The target is a MafI family immunity protein from Pseudomonadota: MLSIRDCLDYCDLTEDEVALIAEHEGIPDAAAAQVACGLVQTPEGVLVLTNYMLDLIERATERGDTEKAERAKSLCARFMEDHPLPH

The starting binder is a nanobody, numbered sequentially along its chain: QLQLVETGGGLVKPGGSLRLSCVVSGFNLRYSFIAWVRQAPGKELEWVSSILSLLGITYYEDSVKGRFTISTDNAKNTLYLQMSSLKPEDTAVYYCARSLLGVGIFGYWGQGTQVTVSS

The predicted pose of the binder on its target:
Amino acid sequence: MLSIRDCLDYCDLTEDEVALIAEHEGIPDAAAAQVACGLVQTPEGVLVLTNYMLDLIERATERGDTEKAERAKSLCARFMEDHPLPH
Amino acid sequence: QLQLVETGGGLVKPGGSLRLSCVVSGFNLRYSFIAWVRQAPGKELEWVSSILSLLGITYYEDSVKGRFTISTDNAKNTLYLQMSSLKPEDTAVYYCARSLLGVGIFGYWGQGTQVTVSS
């Protein structure tokens, strides 16, 4: 089982991305890191994580948390740049 | 409940144009990865184009690049496919589809709209 640092280093994940996934799933950061690291190995998994971030952006926007919505949007854009979806 | 309703299909001559619409209810297009897919008679489903409106991202299958344009009107929660320079091989039933977590890439479909390109 990889540590959080190992997941960040080997899977090209940032702490902020892991934290968003942890929030979406309601799980500890260490578990979120391992789930995310497994998912980014395939285009389907990248799409799943992208949809998690989109859901969090929408929820933050709906409750008026503009700062969180903009931070999450920036992280989503960065994530997609780092893990581009094939088509 | 979630609904996707495609319209705008019809019979058109080669070289012609059509605009397909997909009116969506039950979710917000702005925050969704959504696509047009098509199925010609006797063939498998073929992905055509995808859009994520929130980030301004669009994707196209190679054979439709430069001929088709995907877009949304988020205020009307409506997805569009503007098709130009239509060819007989574009003949198909066209569906709009939403990606759904845990159900593969596309979990929800409309009923489809028929596009026929023929002389």
């Amino acid at each position: 089982m990889l540590s959080i640092r190992d997941c960040l280093d080997y899977c090209d994940l940032t702490e902020d991305e892991v934290a968003l996934i942890a929030e979406h799933e309601g799980i500890p950061d260490a578990a979120a890191a391992q789930v995310a690291c497994g998912l980014v190995q395939t285009p389907e998994g990248v799409l799943v994580l992208t949809n998690y971030m989109l859901d969090l952006i929408e929820r933050a926007t709906e409750r008026g948390d503009t700062e969180k919505a903009e931070r999450a949007k920036s992280l989503c854009a960065r994530f997609m740049e780092d893990h581009p979806l094939p088509h | 409940q979630l609904q996707l309703v495609e319209t705008g299909g019809g019979l058109v001559k080669p070289g012609g144009s059509l605009r397909l619409s997909c009116v969506v209810s039950g979710f917000n297009l702005r925050y969704s990865f959504i696509a047009w897919v098509r199925q010609a008679p006797g063939k498998e489903l073929e992905w055509v184009s995808s859009i994520l409106s929130l980030l301004g991202i669009t994707y196209y299958e190679d054979s439709v690049k430069g001929r088709f344009t995907i877009s949304t009107d988020n205020a009307k929660n409506t997805l569009y496919l503007q098709m130009s320079s239509l060819k007989p091989e574009d003949t198909a039933v066209y569906y709009c589809a939403r990606s759904l977590l845990g159900v593969g890439i596309f979990g929800y479909w409309g009923q489809g709209t028929q596009v026929t390109v023929s002389s």

All structures and binding outcomes here are computed predictions, with no measurements behind them.

The first candidate changes binder Phe33 to Ile in CDR1, where the aromatic ring rests against target Leu47 and Leu85. The mutation is predicted to stabilize the complex, and this candidate becomes the working design. Ile33 keeps target Leu85 and trades Leu47 for Leu54, suggesting that a compact, branched side chain fits among these leucines better than a flat ring.

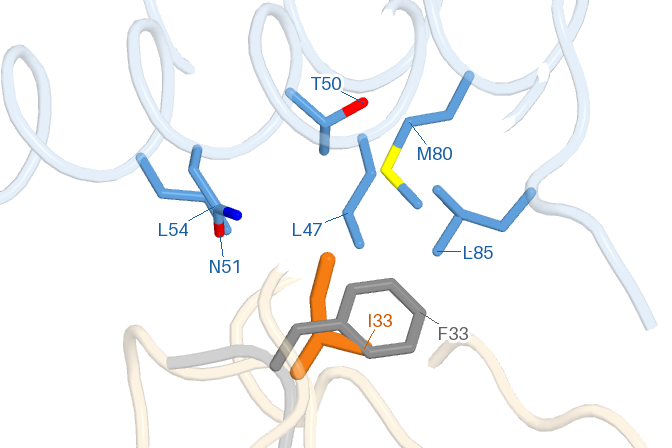
Binder Phe33 to Ile, with the old side chain gray, the new one orange, and target residues including Leu47, Leu54 and Leu85 blue. Each close-up shows one of several predicted models, with close polar atoms joined by dashes; the discussion ignores those that don't recur across predictions.

In CDR2, binder Tyr59 lies against target Leu85. With Tyr59 to Trp, predicted binding is reduced, so tyrosine stays. The candidate cannot be placed reliably on the target, leaving its contacts unknown; the larger indole may be hard to accommodate here.

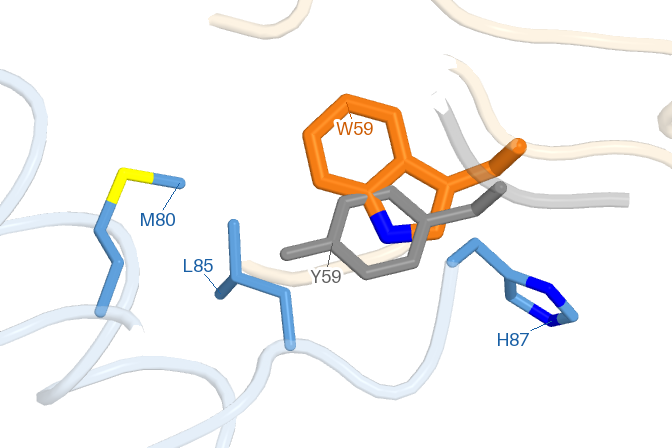
Binder Tyr59 to Trp, beside target Met80, Leu85 and His87.

Next comes Ser99 to Leu in the binder's CDR3, where the serine now only grazes target Leu47. The modelled interface improves, and the mutation is kept. Leu99 packs against target Leu47 while its backbone forms a hydrogen bond with target Asn51. The longer, nonpolar side chain probably buries more of the target leucine and may help position the main chain for that bond.

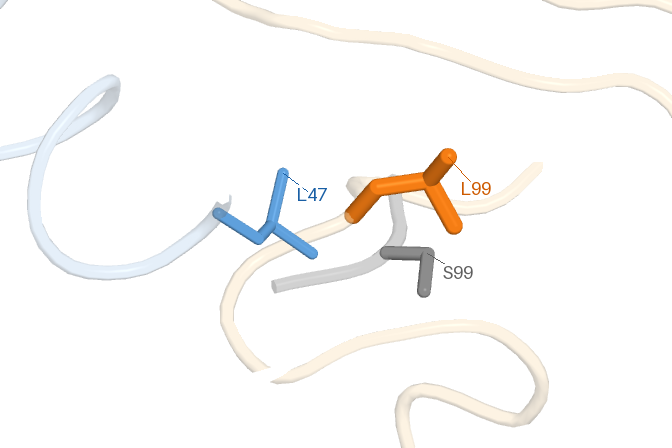
Binder Ser99 to Leu, next to target Leu47.

Binder Tyr31 to Asn in CDR1 is paired with Tyr59 to Ala in CDR2. Tyr31 covers target Ile57 and Glu58, while Tyr59 now meets target Leu85 and His87. The pair is predicted to be severely damaging and is discarded. No dependable binding pose emerges. Losing both broad rings plausibly removes much packing surface, though the cost cannot be divided between them.

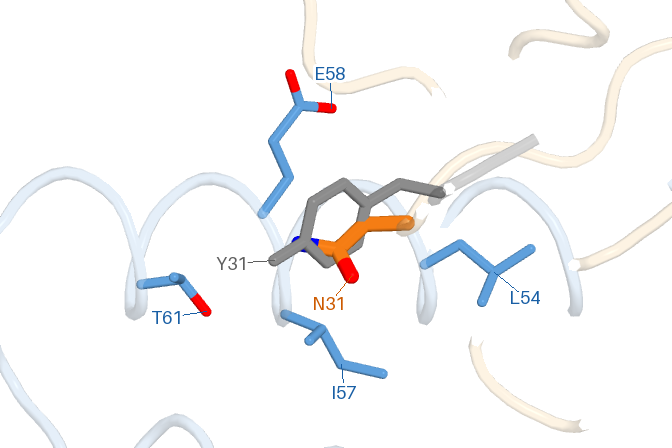
Binder Tyr31 to Asn, with target Leu54, Ile57, Glu58 and Thr61.

Another candidate combines Leu99 to Pro with Leu101 to Gly in CDR3. Binder Leu99 engages target Leu47 and Asn51, whereas Leu101 only brushes target Glu44, Leu47 and Val48. The combination is expected to reduce affinity and is not kept. Pro99 scarcely reaches target Leu47 and loses the hydrogen bond, while Gly101 skims target Pro43, Glu44 and Leu47. The backbone-constraining proline is the likelier cause, but it is not tested alone.

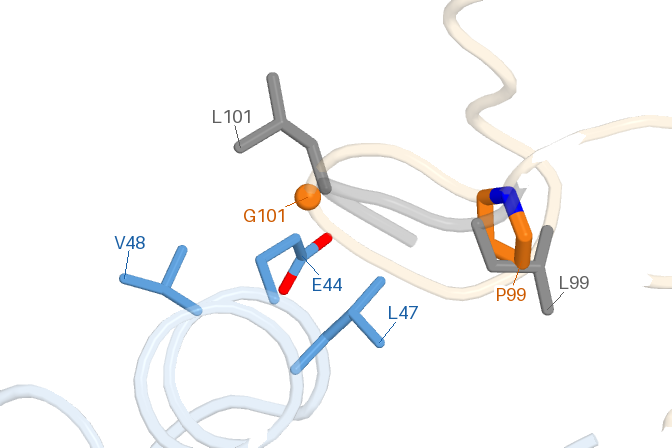
Binder Leu99 to Pro and Leu101 to Gly, near target Glu44, Leu47 and Val48.

Binder Ile105, also in CDR3, has no lasting contact with the target. Ile105 to Gly is predicted to destabilize the complex greatly, so isoleucine remains. The candidate's placement is uncertain, and direct contacts do not explain the loss. Glycine may loosen the loop or remove packing within the nanobody itself.

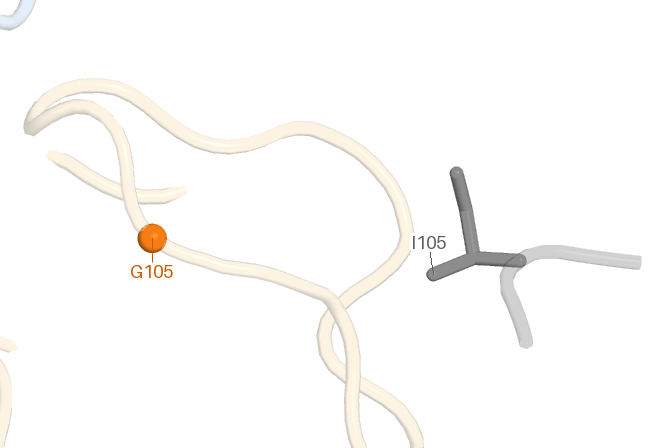
Binder Ile105 to Gly, laid onto the working design's pose, with no target residue close enough to draw.

Leu52 to Phe and Leu54 to Phe are tried together in the binder's CDR2. Leu52 touches target Leu54 and Met80, and the binder's own Leu54 touches target Ile57 and Lys73. Predicted binding is sharply reduced, and both leucines stay. No trustworthy pose is found. Because the side chains remain hydrophobic, excess bulk or a poor shape at one or both sites is a reasonable explanation.

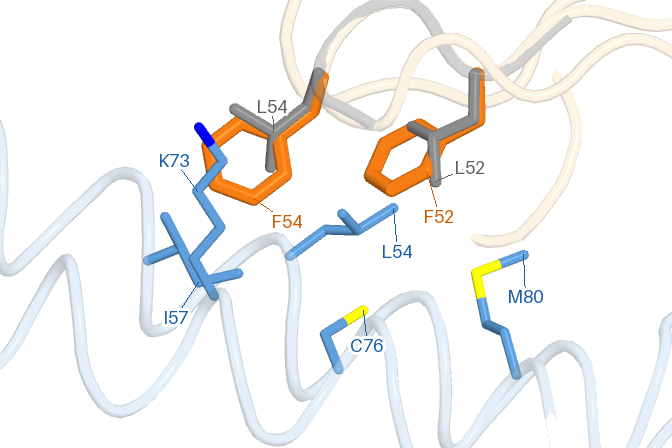
Binder Leu52 to Phe and Leu54 to Phe, overlaid on the working design's pose with target Leu54, Ile57, Lys73 and Met80.

Gly102 to Leu adds a side chain at a binder CDR3 position that makes no consistent target contact. The mutation is predicted to be highly damaging and is dropped. There is no reliable pose whose contacts could explain this. The loop may need a backbone shape that glycine adopts easily, or may lack room for leucine.

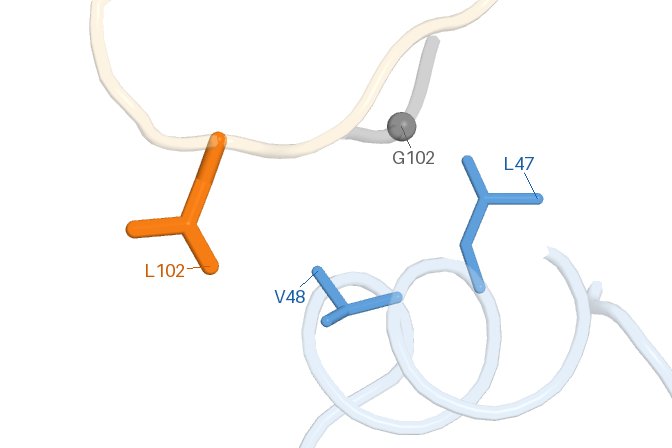
Binder Gly102 to Leu, placed on the working design's pose near target Leu47 and Val48.

Binder Leu52 to Asn alters the CDR2 contact with target Leu54 and Met80. The modelled interface deteriorates badly, and Leu52 is retained. The candidate has no well-defined placement. Asparagine is close to leucine in size but polar, so the likely problem is burying an amide against nonpolar side chains that cannot replace its hydrogen bonds to water.

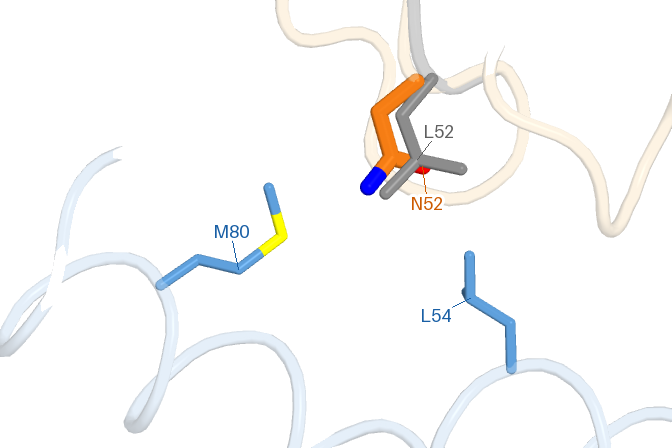
Binder Leu52 to Asn, superimposed on the working design's pose beside target Leu54 and Met80.

The next candidate carries binder Leu54 to Asp in CDR2 and Leu101 to Asp in CDR3. The former leucine sits against target Ile57 and Lys73; the latter lightly touches target Glu44, Leu47 and Val48. The pair is expected to reduce affinity greatly and is set aside. Its contacts cannot be assigned with confidence. Although target Lys73 could attract an aspartate, burying charge near hydrophobic residues, or repulsion from target Glu44, may outweigh that benefit.

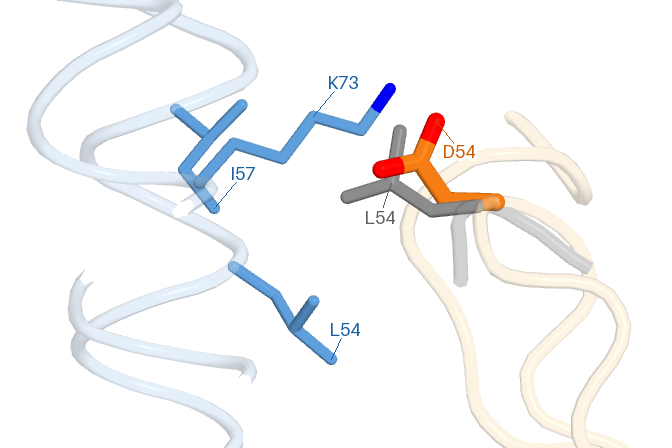
Binder Leu54 to Asp, laid onto the working design's pose with target Leu54, Ile57 and Lys73.

Binder Leu55 to Phe in CDR2 is combined with Leu101 to Gly. Leu55 lies along target Lys73, Cys76 and Ala77, while Leu101 grazes target Glu44, Leu47 and Val48. Predicted binding is improved, and both mutations enter the working design. Phe55 keeps the leucine's partners and also reaches target Met80, Gly101 preserves the light contacts, and binder Ile33 gains packing against target Leu47. Wider coverage of the helical surface by the ring is a plausible reason, although neither mutation is isolated.

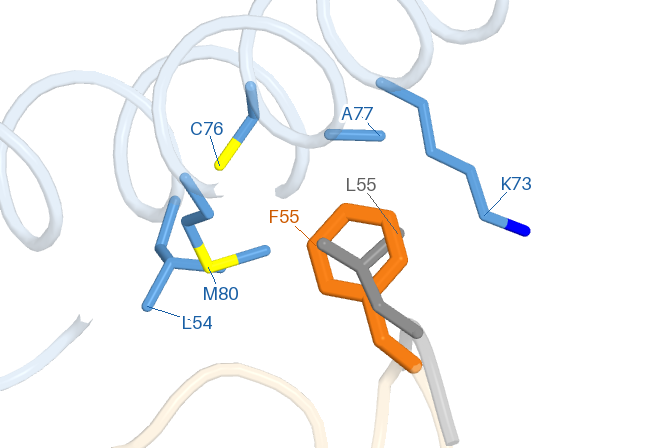
Binder Leu55 to Phe, with target Lys73, Cys76, Ala77 and Met80.

Tyr59 to Thr in CDR2 comes with Leu100 to Val in CDR3. Binder Tyr59 rests on target Leu85 and His87, and Leu100 makes glancing contact with target Leu47, Val48 and Asn51. This candidate is predicted to destabilize the complex and is not adopted. Thr59 holds target His87 but loses Leu85, Val100 keeps the faint contacts, and binder Ile33 loses target Leu47. Threonine may be too short to replace the ring, though the valine could also contribute.

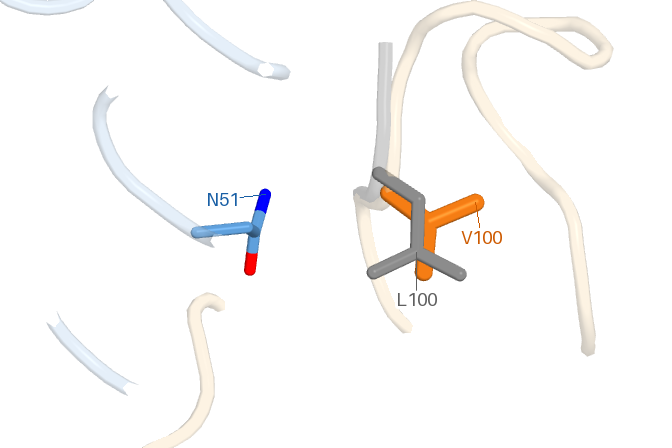
Binder Leu100 to Val, next to target Asn51.

Binder Ile33 now nestles among target Leu47, Thr50, Leu54 and Leu85. Ile33 to Val shortens this CDR1 side chain by one carbon. The modelled interface deteriorates, so isoleucine stays. Val33 retains target Leu47 and Leu85 but misses Thr50 and Leu54. Taken with the earlier phenylalanine, this suggests a site that selects for size and shape as well as hydrophobicity.

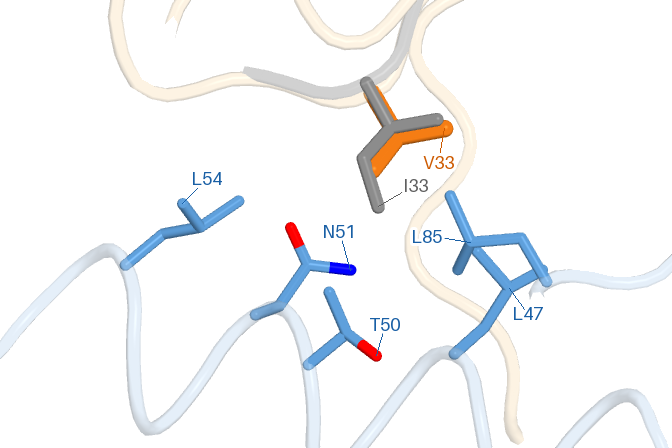
Binder Ile33 to Val, among target Leu47, Thr50, Leu54 and Leu85.

Ser32 to Ala in CDR1 is tried with Phe106 to Asn and Gly107 to Ala in CDR3. None of these binder positions steadily touches the target. The set is expected to enhance affinity and is carried forward. The new residues make no steady target contacts either, so contacts leave the gain unexplained. An effect on loop shape is possible, but no single mutation can take the credit.

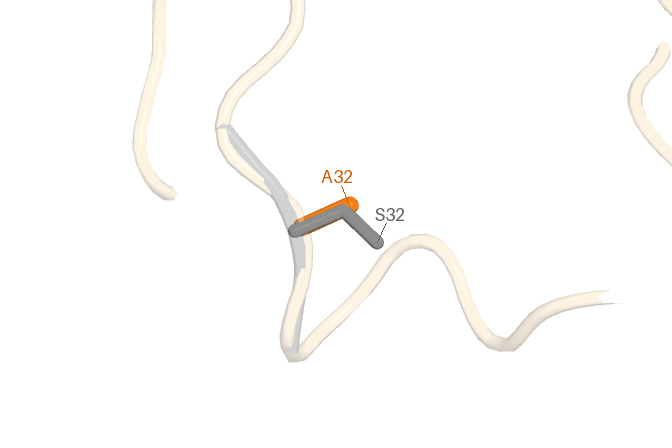
Binder Ser32 to Ala, with no target residue near enough to show.

Within the binder's CDR1, Tyr31 to Gly is paired with Ile33 to Thr. Tyr31 meets target Ile57 and Glu58, and Ile33 meets target Leu47, Thr50, Leu54 and Leu85. Predicted binding is greatly reduced, and the working design stands. No convincing pose results. Removing the ring and putting a hydroxyl into a mostly nonpolar site could each be costly.

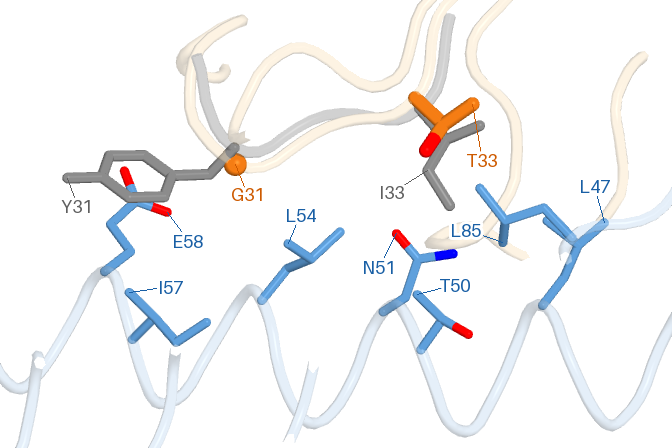
Binder Tyr31 to Gly and Ile33 to Thr, overlaid on the working design's pose with target Leu47, Leu54, Ile57, Glu58 and Leu85.

Binder Leu54 to Tyr changes the CDR2 residue lying against target Ile57 and Lys73. It is predicted to be damaging and is left out. Tyr54 keeps both partners, binder Leu52 gains target Leu85, and binder Arg30 is no longer near the like-charged target Lys73. These seemingly helpful shifts do not account for the outcome; perhaps the rigid ring fits less comfortably than leucine.

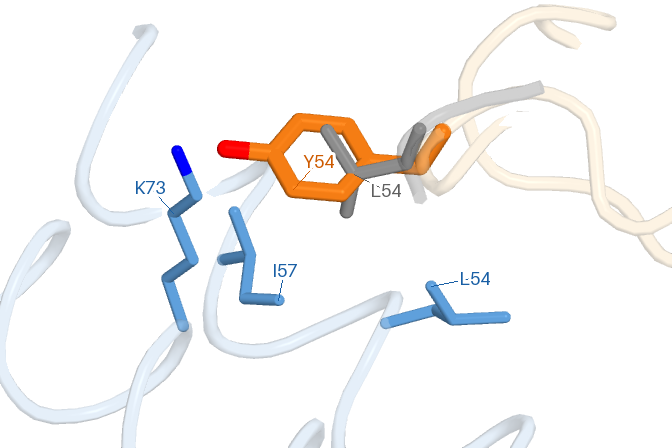
Binder Leu54 to Tyr, beside target Leu54, Ile57 and Lys73.

Arg30 to Leu in CDR1 is joined by Thr58 to Ile in CDR2. Binder Arg30 places a positive charge near target Lys73, while Thr58 has no regular partner on the target. Predicted binding is essentially unchanged, and neither mutation is kept. Neither new residue makes a steady contact. The like-charge pairing disappears without evident benefit, perhaps because water already screens it.

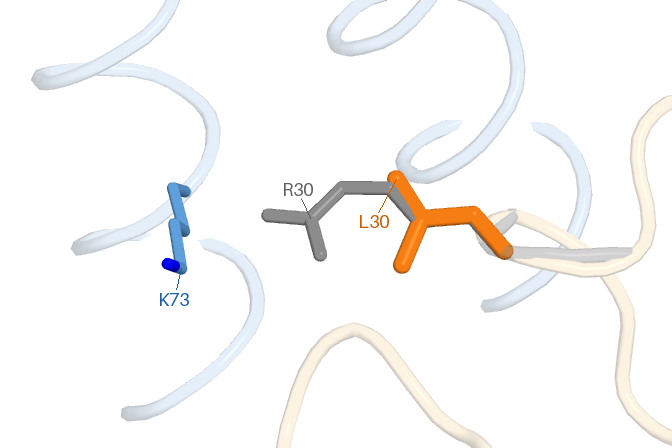
Binder Arg30 to Leu, with target Lys73.

Binder Arg30 to Lys, again near target Lys73, is combined with Ile57 to Leu, at a binder CDR2 position that touches target Met80. The pair is predicted to be tolerated without a clear gain, so the working design is unaltered. Lys30 has no persistent contact, and Leu57 still packs against target Met80. Both conservative swaps seem to preserve the chemistry that matters.

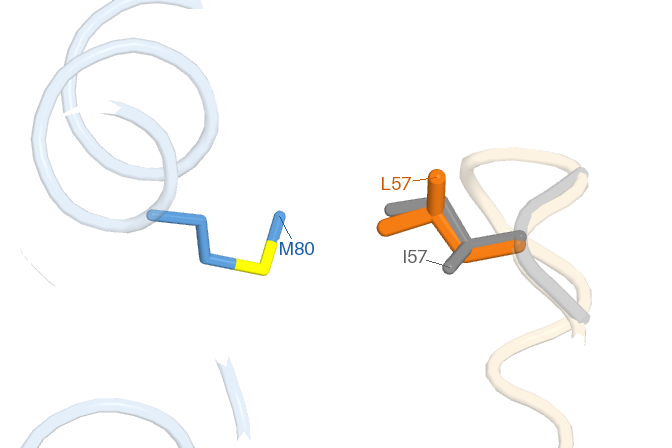
Binder Ile57 to Leu, next to target Met80.

The best design overall carries Ser32 to Ala, Phe33 to Ile, Leu55 to Phe, Ser99 to Leu, Leu101 to Gly, Phe106 to Asn and Gly107 to Ala. Its predicted binding is greatly improved over the start, and its interface is modelled with confidence.

Its sequence is: QLQLVETGGGLVKPGGSLRLSCVVSGFNLRYAIIAWVRQAPGKELEWVSSILSLFGITYYEDSVKGRFTISTDNAKNTLYLQMSSLKPEDTAVYYCARLLGGVGINAYWGQGTQVTVSS

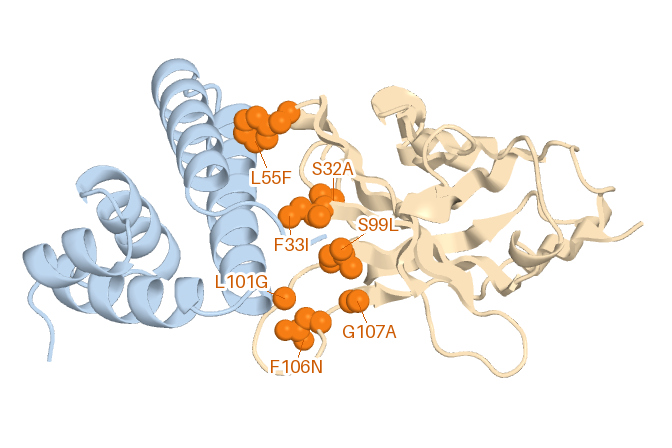
The whole final complex, with the target pale blue, the binder pale orange, and side chains that differ from the start as orange spheres.

For this target, the predictions favor closely fitted hydrophobic side chains laid across its helices. Binder position 33 suits isoleucine among target Leu47, Thr50, Leu54 and Leu85. In CDR2, leucine at 52 meets target Leu54 and Met80, leucine at 54 meets target Ile57 and Lys73, phenylalanine at 55 spans target Lys73 to Met80, and isoleucine or leucine at 57 covers target Met80. Tyrosines are favored at binder position 31, against target Ile57 and Glu58, and at 59, against target Leu85 and His87; the binder's framework Trp47 also meets that histidine. In CDR3, leucine at 99 covers target Leu47, and the backbones of binder Leu99 and Leu100 form hydrogen bonds with target Asn51.

The predictions disfavor polar asparagine at binder position 52, a shorter or aromatic residue at 33, tyrosine at 54 and tryptophan at 59. Combined mutations also caution against shrinking the tyrosines at 31 and 59 or placing aspartates at 54 and 101. Binder Gly102 and Ile105 are best left in place: neither steadily touches the target, yet the replacement tried at each is predicted to be highly damaging.